Client: What is the target, and where is its site?

Consultant: It is a DUF3630 domain-containing protein from Flavihumibacter, possibly a single domain of it. The site spans several strands and adjoining loops. All structures and binding effects discussed here are predictions, not measurements.

Client: The target sequence is: MCPVLHTHDGFTEAVIDEDGGLKRFYEVANLLAEELKIRFINKLDDFDSLIWDFSYKGHPLSLHYNIYTGICLYPKQAQKAIAKENKAVAEVASFLESKLWVNTARKYIS

The starting nanobody is: QVQLVESGGGLVQVGGSLRLSCVVSGSDFGKFRVGWYRQAPGKRREMVADITYHKRSYYAGSVKGRFTISRDNAKKTSYLQMNNVKPEDTGVYYCRLFSVKSYWGQGTQVTVSS

Consultant: Numbering is sequential along each chain, without an antibody scheme. Mutations are always in the binder, and each trial is made on and compared with the template, meaning the best design so far.

Client: How does p.Lys31Thr, in CDR1, fare?

Consultant: The starting nanobody has no reliable placement on the target, so Lys31 has no assignable partners. The mutation is predicted to be tolerated, with no clear gain. Placement remains uncertain, and the template stays.

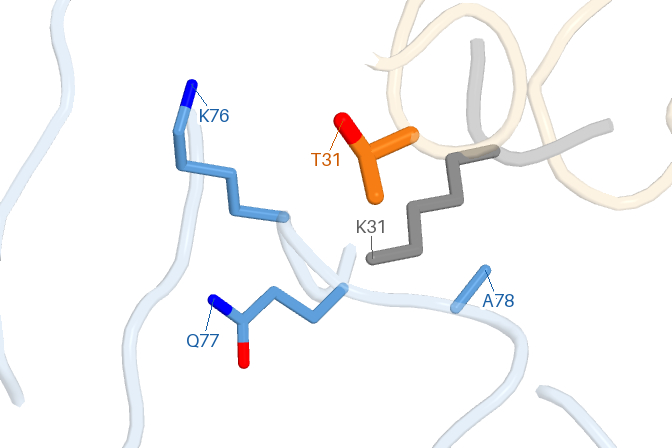
Binder p.Lys31Thr, with the old side chain gray, the new one orange, and target Lys76, Gln77 and Ala78 blue. The close-ups each come from a single predicted structure, whose polar contacts are dashed; the discussion ignores those that don't recur across predictions.

Client: What about p.Arg96Tyr, in CDR3?

Consultant: This trades a positive charge, whose partners are unknown, for an aromatic ring. It underperforms in silico, with no dependable pose to explain why.

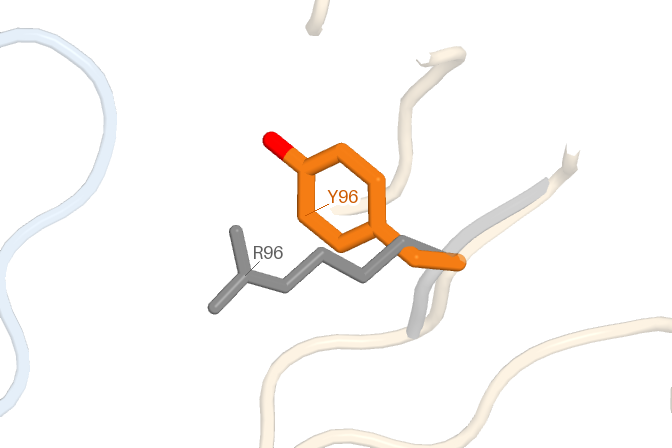
Binder p.Arg96Tyr, the old binder overlaid on the new pose, with no target residue close enough to draw.

Client: And p.Tyr53Lys + p.Ser102Thr?

Consultant: Neither the CDR2 tyrosine nor the CDR3 serine has defined contacts. The pair is predicted to be damaging, and their effects cannot be separated.

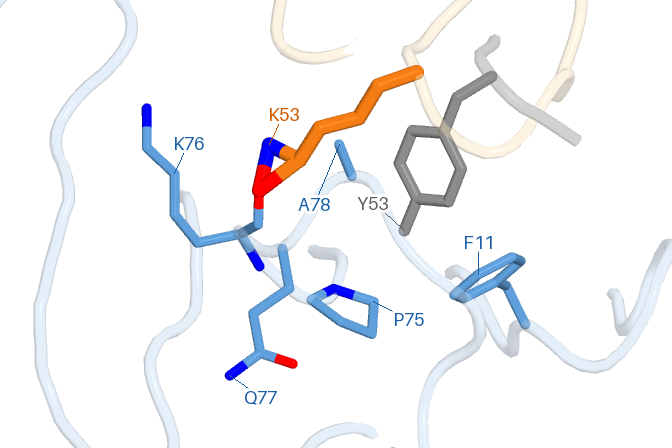
Binder p.Tyr53Lys with target Phe11, Lys76 and Ala78.

Client: What does p.Gly30Ser + p.Arg33Tyr do?

Consultant: Both alter CDR1, whose partners are unresolved. This variant underperforms the template in silico and still lacks a settled pose.

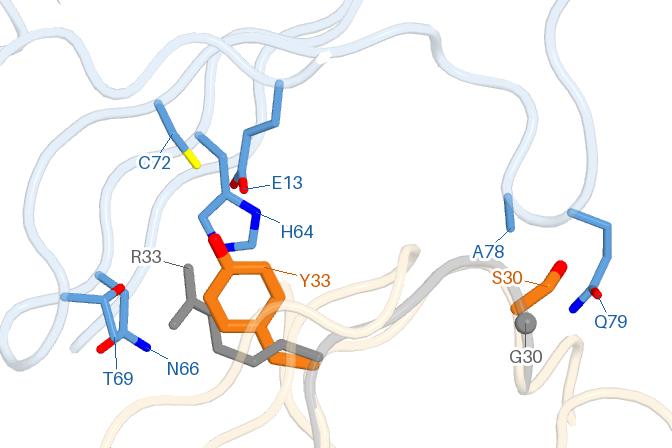
Binder p.Gly30Ser + p.Arg33Tyr, the old binder overlaid on the new pose, with target Glu13, His64 and Ala78.

Client: How about p.Arg33Ile + p.His54Asp?

Consultant: These make CDR1 and CDR2 more negative, at positions without established contacts. The combination is predicted to be damaging, for no identifiable structural reason.

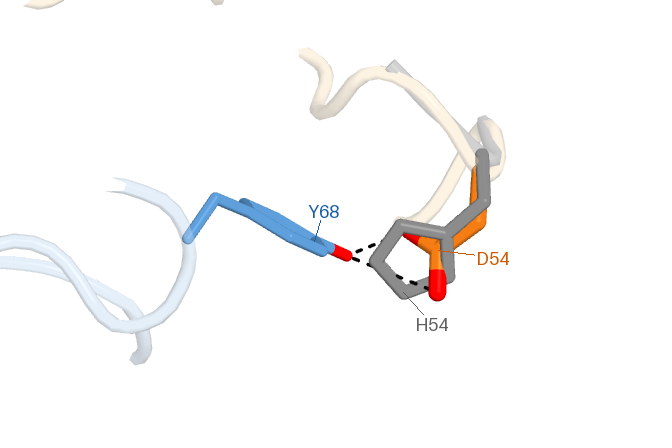
Binder p.His54Asp, the old binder overlaid on the new pose, with target Tyr68.

Client: And p.Arg33Ser alone?

Consultant: A small hydroxyl side chain replaces the still unplaced arginine. In silico, it underperforms. That suggests the arginine's length or charge is useful, though no trustworthy pose shows how.

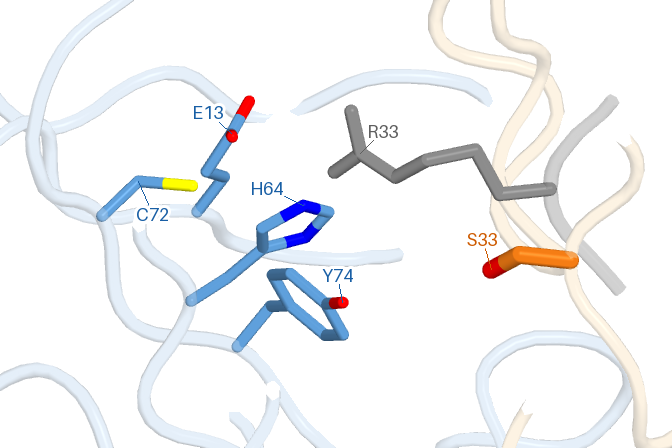
Binder p.Arg33Ser with target Glu13, His64 and Tyr74.

Client: What happens with p.Lys31His + p.Phe98Leu?

Consultant: CDR1 gains a ring and CDR3 loses one, with the original partners unknown. Together they are predicted to be damaging, and the docking remains too uncertain to interpret.

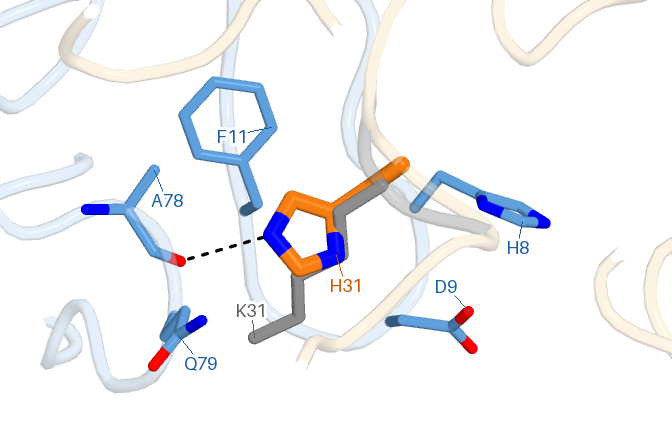
Binder p.Lys31His, the old binder overlaid on the new pose, with target His8, Asp9 and Phe11.

Client: And with p.His54Gln + p.Ser102Arg?

Consultant: Contacts are likewise undefined for these CDR2 and CDR3 residues. The variant underperforms in silico, without a clear cause, so the starting sequence remains the template.

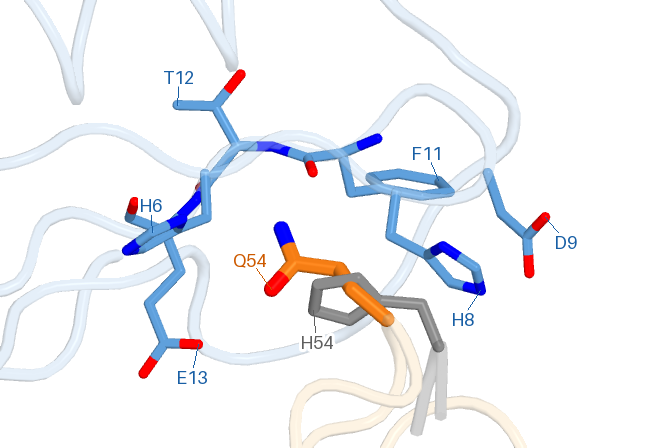
Binder p.His54Gln with target His6, His8 and Glu13.

Client: How does p.Tyr58Trp fare?

Consultant: It enlarges a CDR2 aromatic that has no assigned partners. The variant outperforms in silico and becomes the template. A credible pose emerges, with Trp58 resting against target Tyr68 and Thr69. The broader indole probably buries enough surface to anchor the nanobody.

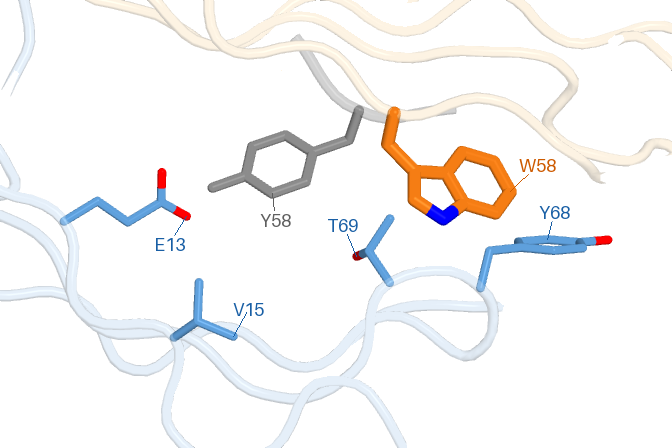
Binder p.Tyr58Trp with target Tyr68 and Thr69.

Client: What about p.Arg33Ile + p.Arg96His?

Consultant: In this template, Arg33 forms a salt bridge with target Glu13, and Arg96 with target Asp46 and Asp48. Replacing both is predicted to be severely damaging. The pose becomes unreliable, plausibly because those acids lose their positive partners, though neither mutation is isolated.

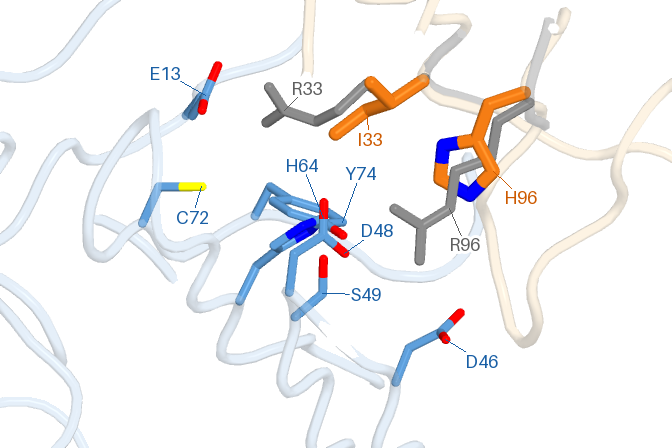
Binder p.Arg33Ile + p.Arg96His, overlaid on the earlier pose, with target Glu13, Asp46 and Asp48.

Client: And p.Lys31Thr + p.His54Ser?

Consultant: Lys31 has no consistent partner, while His54 lies against target His8 and Glu13. The pair outperforms by a wide margin in silico, and both enter the template. Thr31 hydrogen-bonds to the backbone of target Lys76 and contacts target Ala78, while Ser54 hydrogen-bonds to target His6 and Glu13.

Nearby, binder Thr52 gains packing and a hydrogen bond with target Glu13, and binder Arg33 exchanges its salt bridge for a hydrogen bond to target Thr69. Smaller polar residues may let both loops seat closer. Thr31 alone is neutral in the starting design, but that background differs, so the credit stays with the pair.

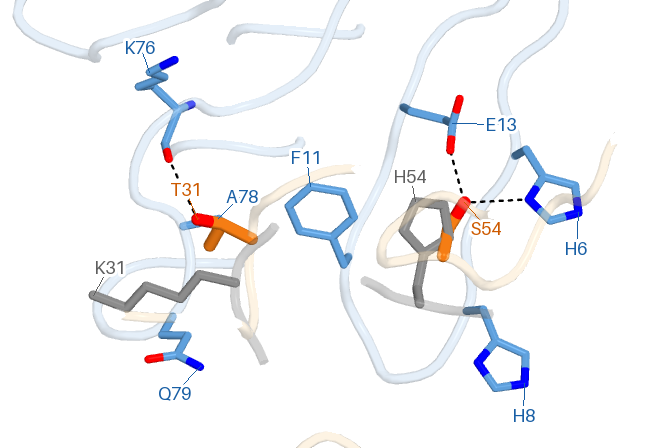
Binder p.Lys31Thr + p.His54Ser with target His6, Glu13, Lys76 and Ala78.

Client: What does p.Trp58Tyr do here?

Consultant: It restores the original residue where tryptophan covers target Tyr68 and Thr69. The reversal is predicted to be highly damaging. Tyr58 meets target Glu18 and Thr69 but leaves Tyr68, suggesting that this aromatic contact matters. A new contact between binder Thr31 and target Gln79 does not compensate.

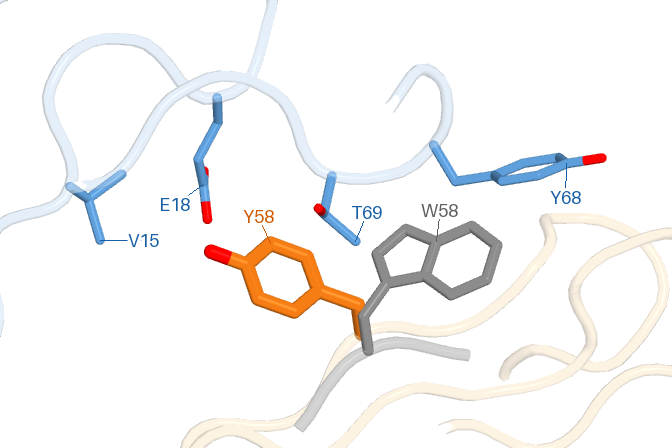
Binder p.Trp58Tyr with target Glu18, Tyr68 and Thr69.

Client: How about p.Tyr53Val?

Consultant: Tyr53 leans on target Phe11. Valine underperforms in silico. It reaches the same partner, so the contacts alone do not explain the loss, although a ring may cover phenylalanine better.

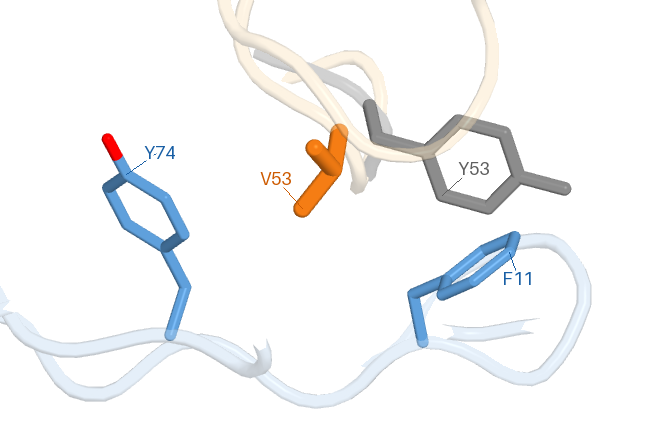
Binder p.Tyr53Val with target Phe11 and Tyr74.

Client: And p.Arg33Tyr + p.Arg56Ser?

Consultant: Arg33 hydrogen-bonds to target Thr69. Arg56, in CDR2, lies along target His6 and Val15 and forms a salt bridge with target Glu13. This variant underperforms heavily in silico. No dependable pose survives, perhaps because two long, positive side chains disappear together near an acidic residue.

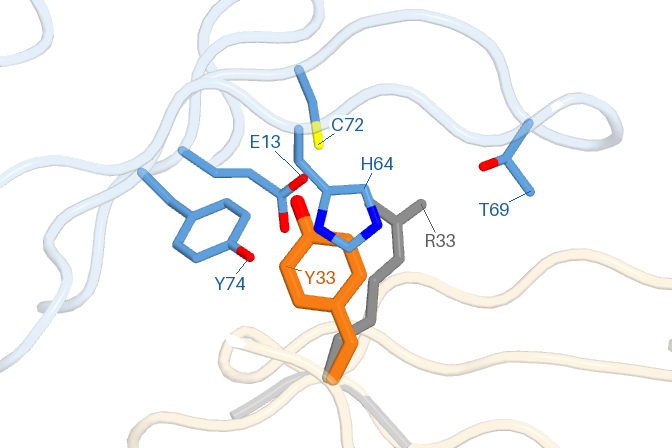
Binder p.Arg33Tyr, overlaid on the earlier pose, with target Glu13, His64 and Thr69.

Client: What about p.Arg56Leu by itself?

Consultant: This puts a hydrocarbon where arginine meets target His6, Val15 and Glu13. It is predicted to be damaging. Leucine keeps only the His6 contact, even though binder Arg33 takes over the salt bridge to target Glu13. The position seems to need both reach and charge.

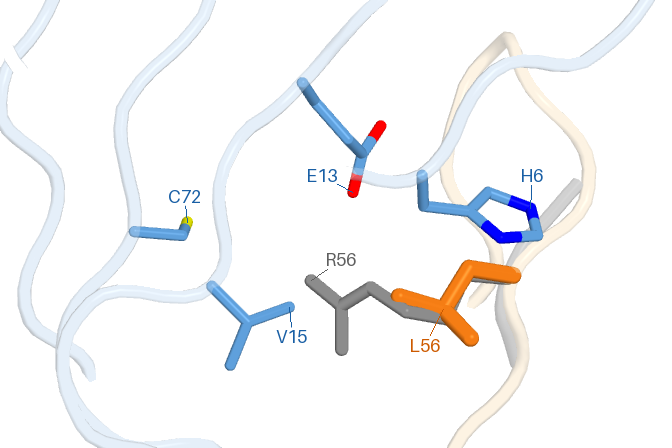
Binder p.Arg56Leu with target His6, Glu13 and Val15.

Client: How does p.Phe32Trp + p.Ser54Gly fare?

Consultant: Phe32, in CDR1, makes no lasting target contact, and Ser54 hydrogen-bonds to target His6 and Glu13. The pair is predicted to be advantageous and joins the template. Trp32 only grazes target Gln79, and Gly54 skims target His8, Phe11 and Glu13. However, binder Thr31 gains packing against target Tyr74, as does binder Arg56 against target Glu13. The benefit may come from loop adjustment, and cannot be assigned to either mutation.

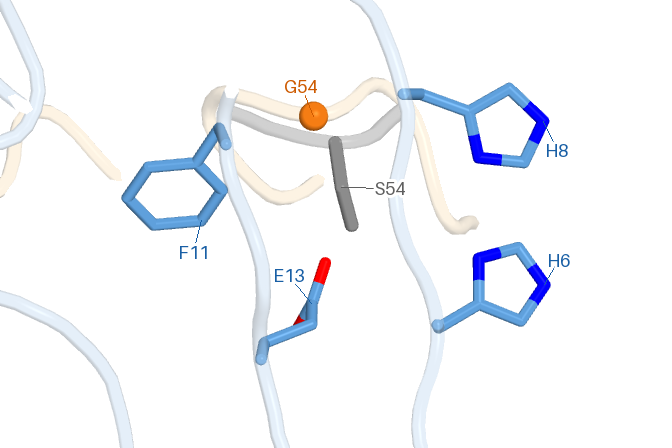
Binder p.Ser54Gly with target His6, His8, Phe11 and Glu13.

Client: And p.Gly54Pro?

Consultant: The glycine makes only light contact with target His8, Phe11 and Glu13. In silico, proline underperforms by a large margin. It presses against target His8 and Phe11, while binder Arg56 loses target Val15. Its constrained backbone probably distorts CDR2.

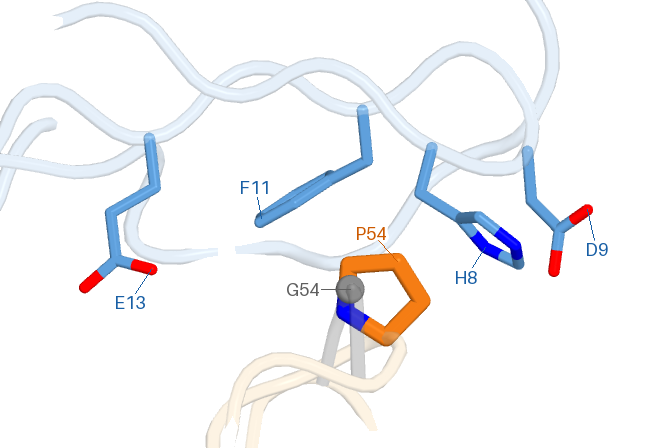
Binder p.Gly54Pro with target His8, Phe11 and Glu13.

Client: What happens with p.Asp50Ser?

Consultant: This CDR2 aspartate just brushes target Thr69. Serine is predicted to be tolerated, about level with the template, which stays unchanged. Its contact is equally faint, suggesting a peripheral position, although binder Arg96 loses a hydrogen bond to target Ser49.

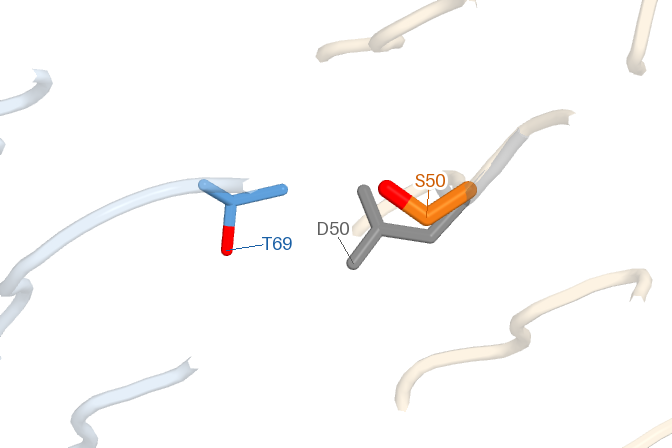
Binder p.Asp50Ser with target Thr69.

Client: And with p.Arg56Phe + p.Phe98Val?

Consultant: Arg56 contacts target His6, Val15 and Glu13, pairing with the glutamate's charge, while Phe98 sits against target Ile51 and His64. The combination is predicted to be strongly damaging. Phe56 retains target His6 and Val15 but cannot form the salt bridge, and Val98 scarcely reaches its partners. Either loss could be responsible, despite new hydrogen bonds from binder Thr31 to the target backbone at Pro75, Lys76 and Ala78.

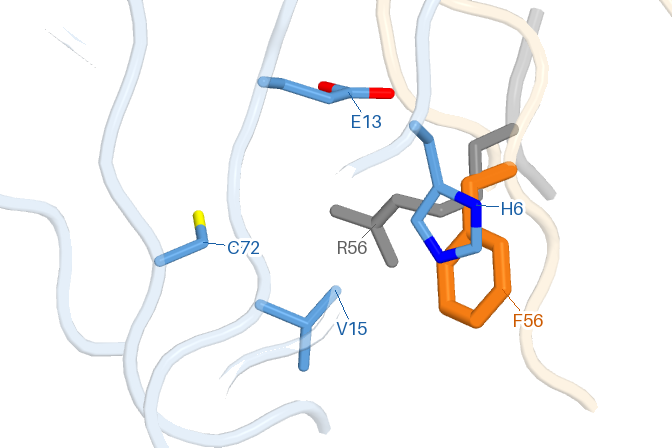
Binder p.Arg56Phe with target His6, Glu13 and Val15.

Client: Which design is best overall?

Consultant: The one carrying p.Lys31Thr + p.Phe32Trp + p.His54Gly + p.Tyr58Trp. It far outperforms the start in silico and has a confidently modelled interface. Its sequence is: QVQLVESGGGLVQVGGSLRLSCVVSGSDFGTWRVGWYRQAPGKRREMVADITYGKRSWYAGSVKGRFTISRDNAKKTSYLQMNNVKPEDTGVYYCRLFSVKSYWGQGTQVTVSS

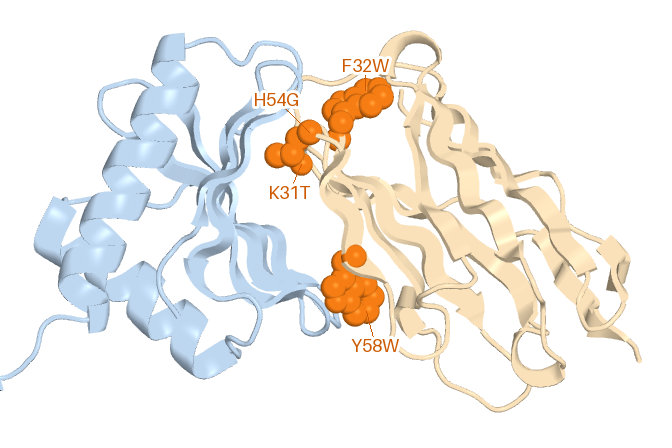
The final complex, with the target pale blue, the binder pale orange, and side chains differing from the start as orange spheres.

Client: What does this target want from a binder?

Consultant: The predictions favor aromatic packing combined with positive charges facing the target's acids. The clearest case is binder Trp58 against target Tyr68 and Thr69. Binder Tyr53 is preferred over valine beside target Phe11, and binder Phe98 covers target Ile51 and His64, though it is never changed alone. For charge, binder Arg56 pairs with target Glu13, and binder Arg96 with target Asp46 and Asp48. Binder Arg33, finally against target His64, also appears worth keeping.

Small residues are favored at binder positions 31 and 54, on evidence from paired mutations: threonine beside target Tyr74 and Lys76, and glycine near target Glu13. Untested contacts complete the modelled interface, including binder Lys55 with target Asp9, and framework Tyr37, Met47 and Trp104 with target Asp48, Tyr68 and Phe47, respectively.

The predictions argue against removing the interface arginines, shrinking the contacting aromatics, or stiffening binder position 54 with proline.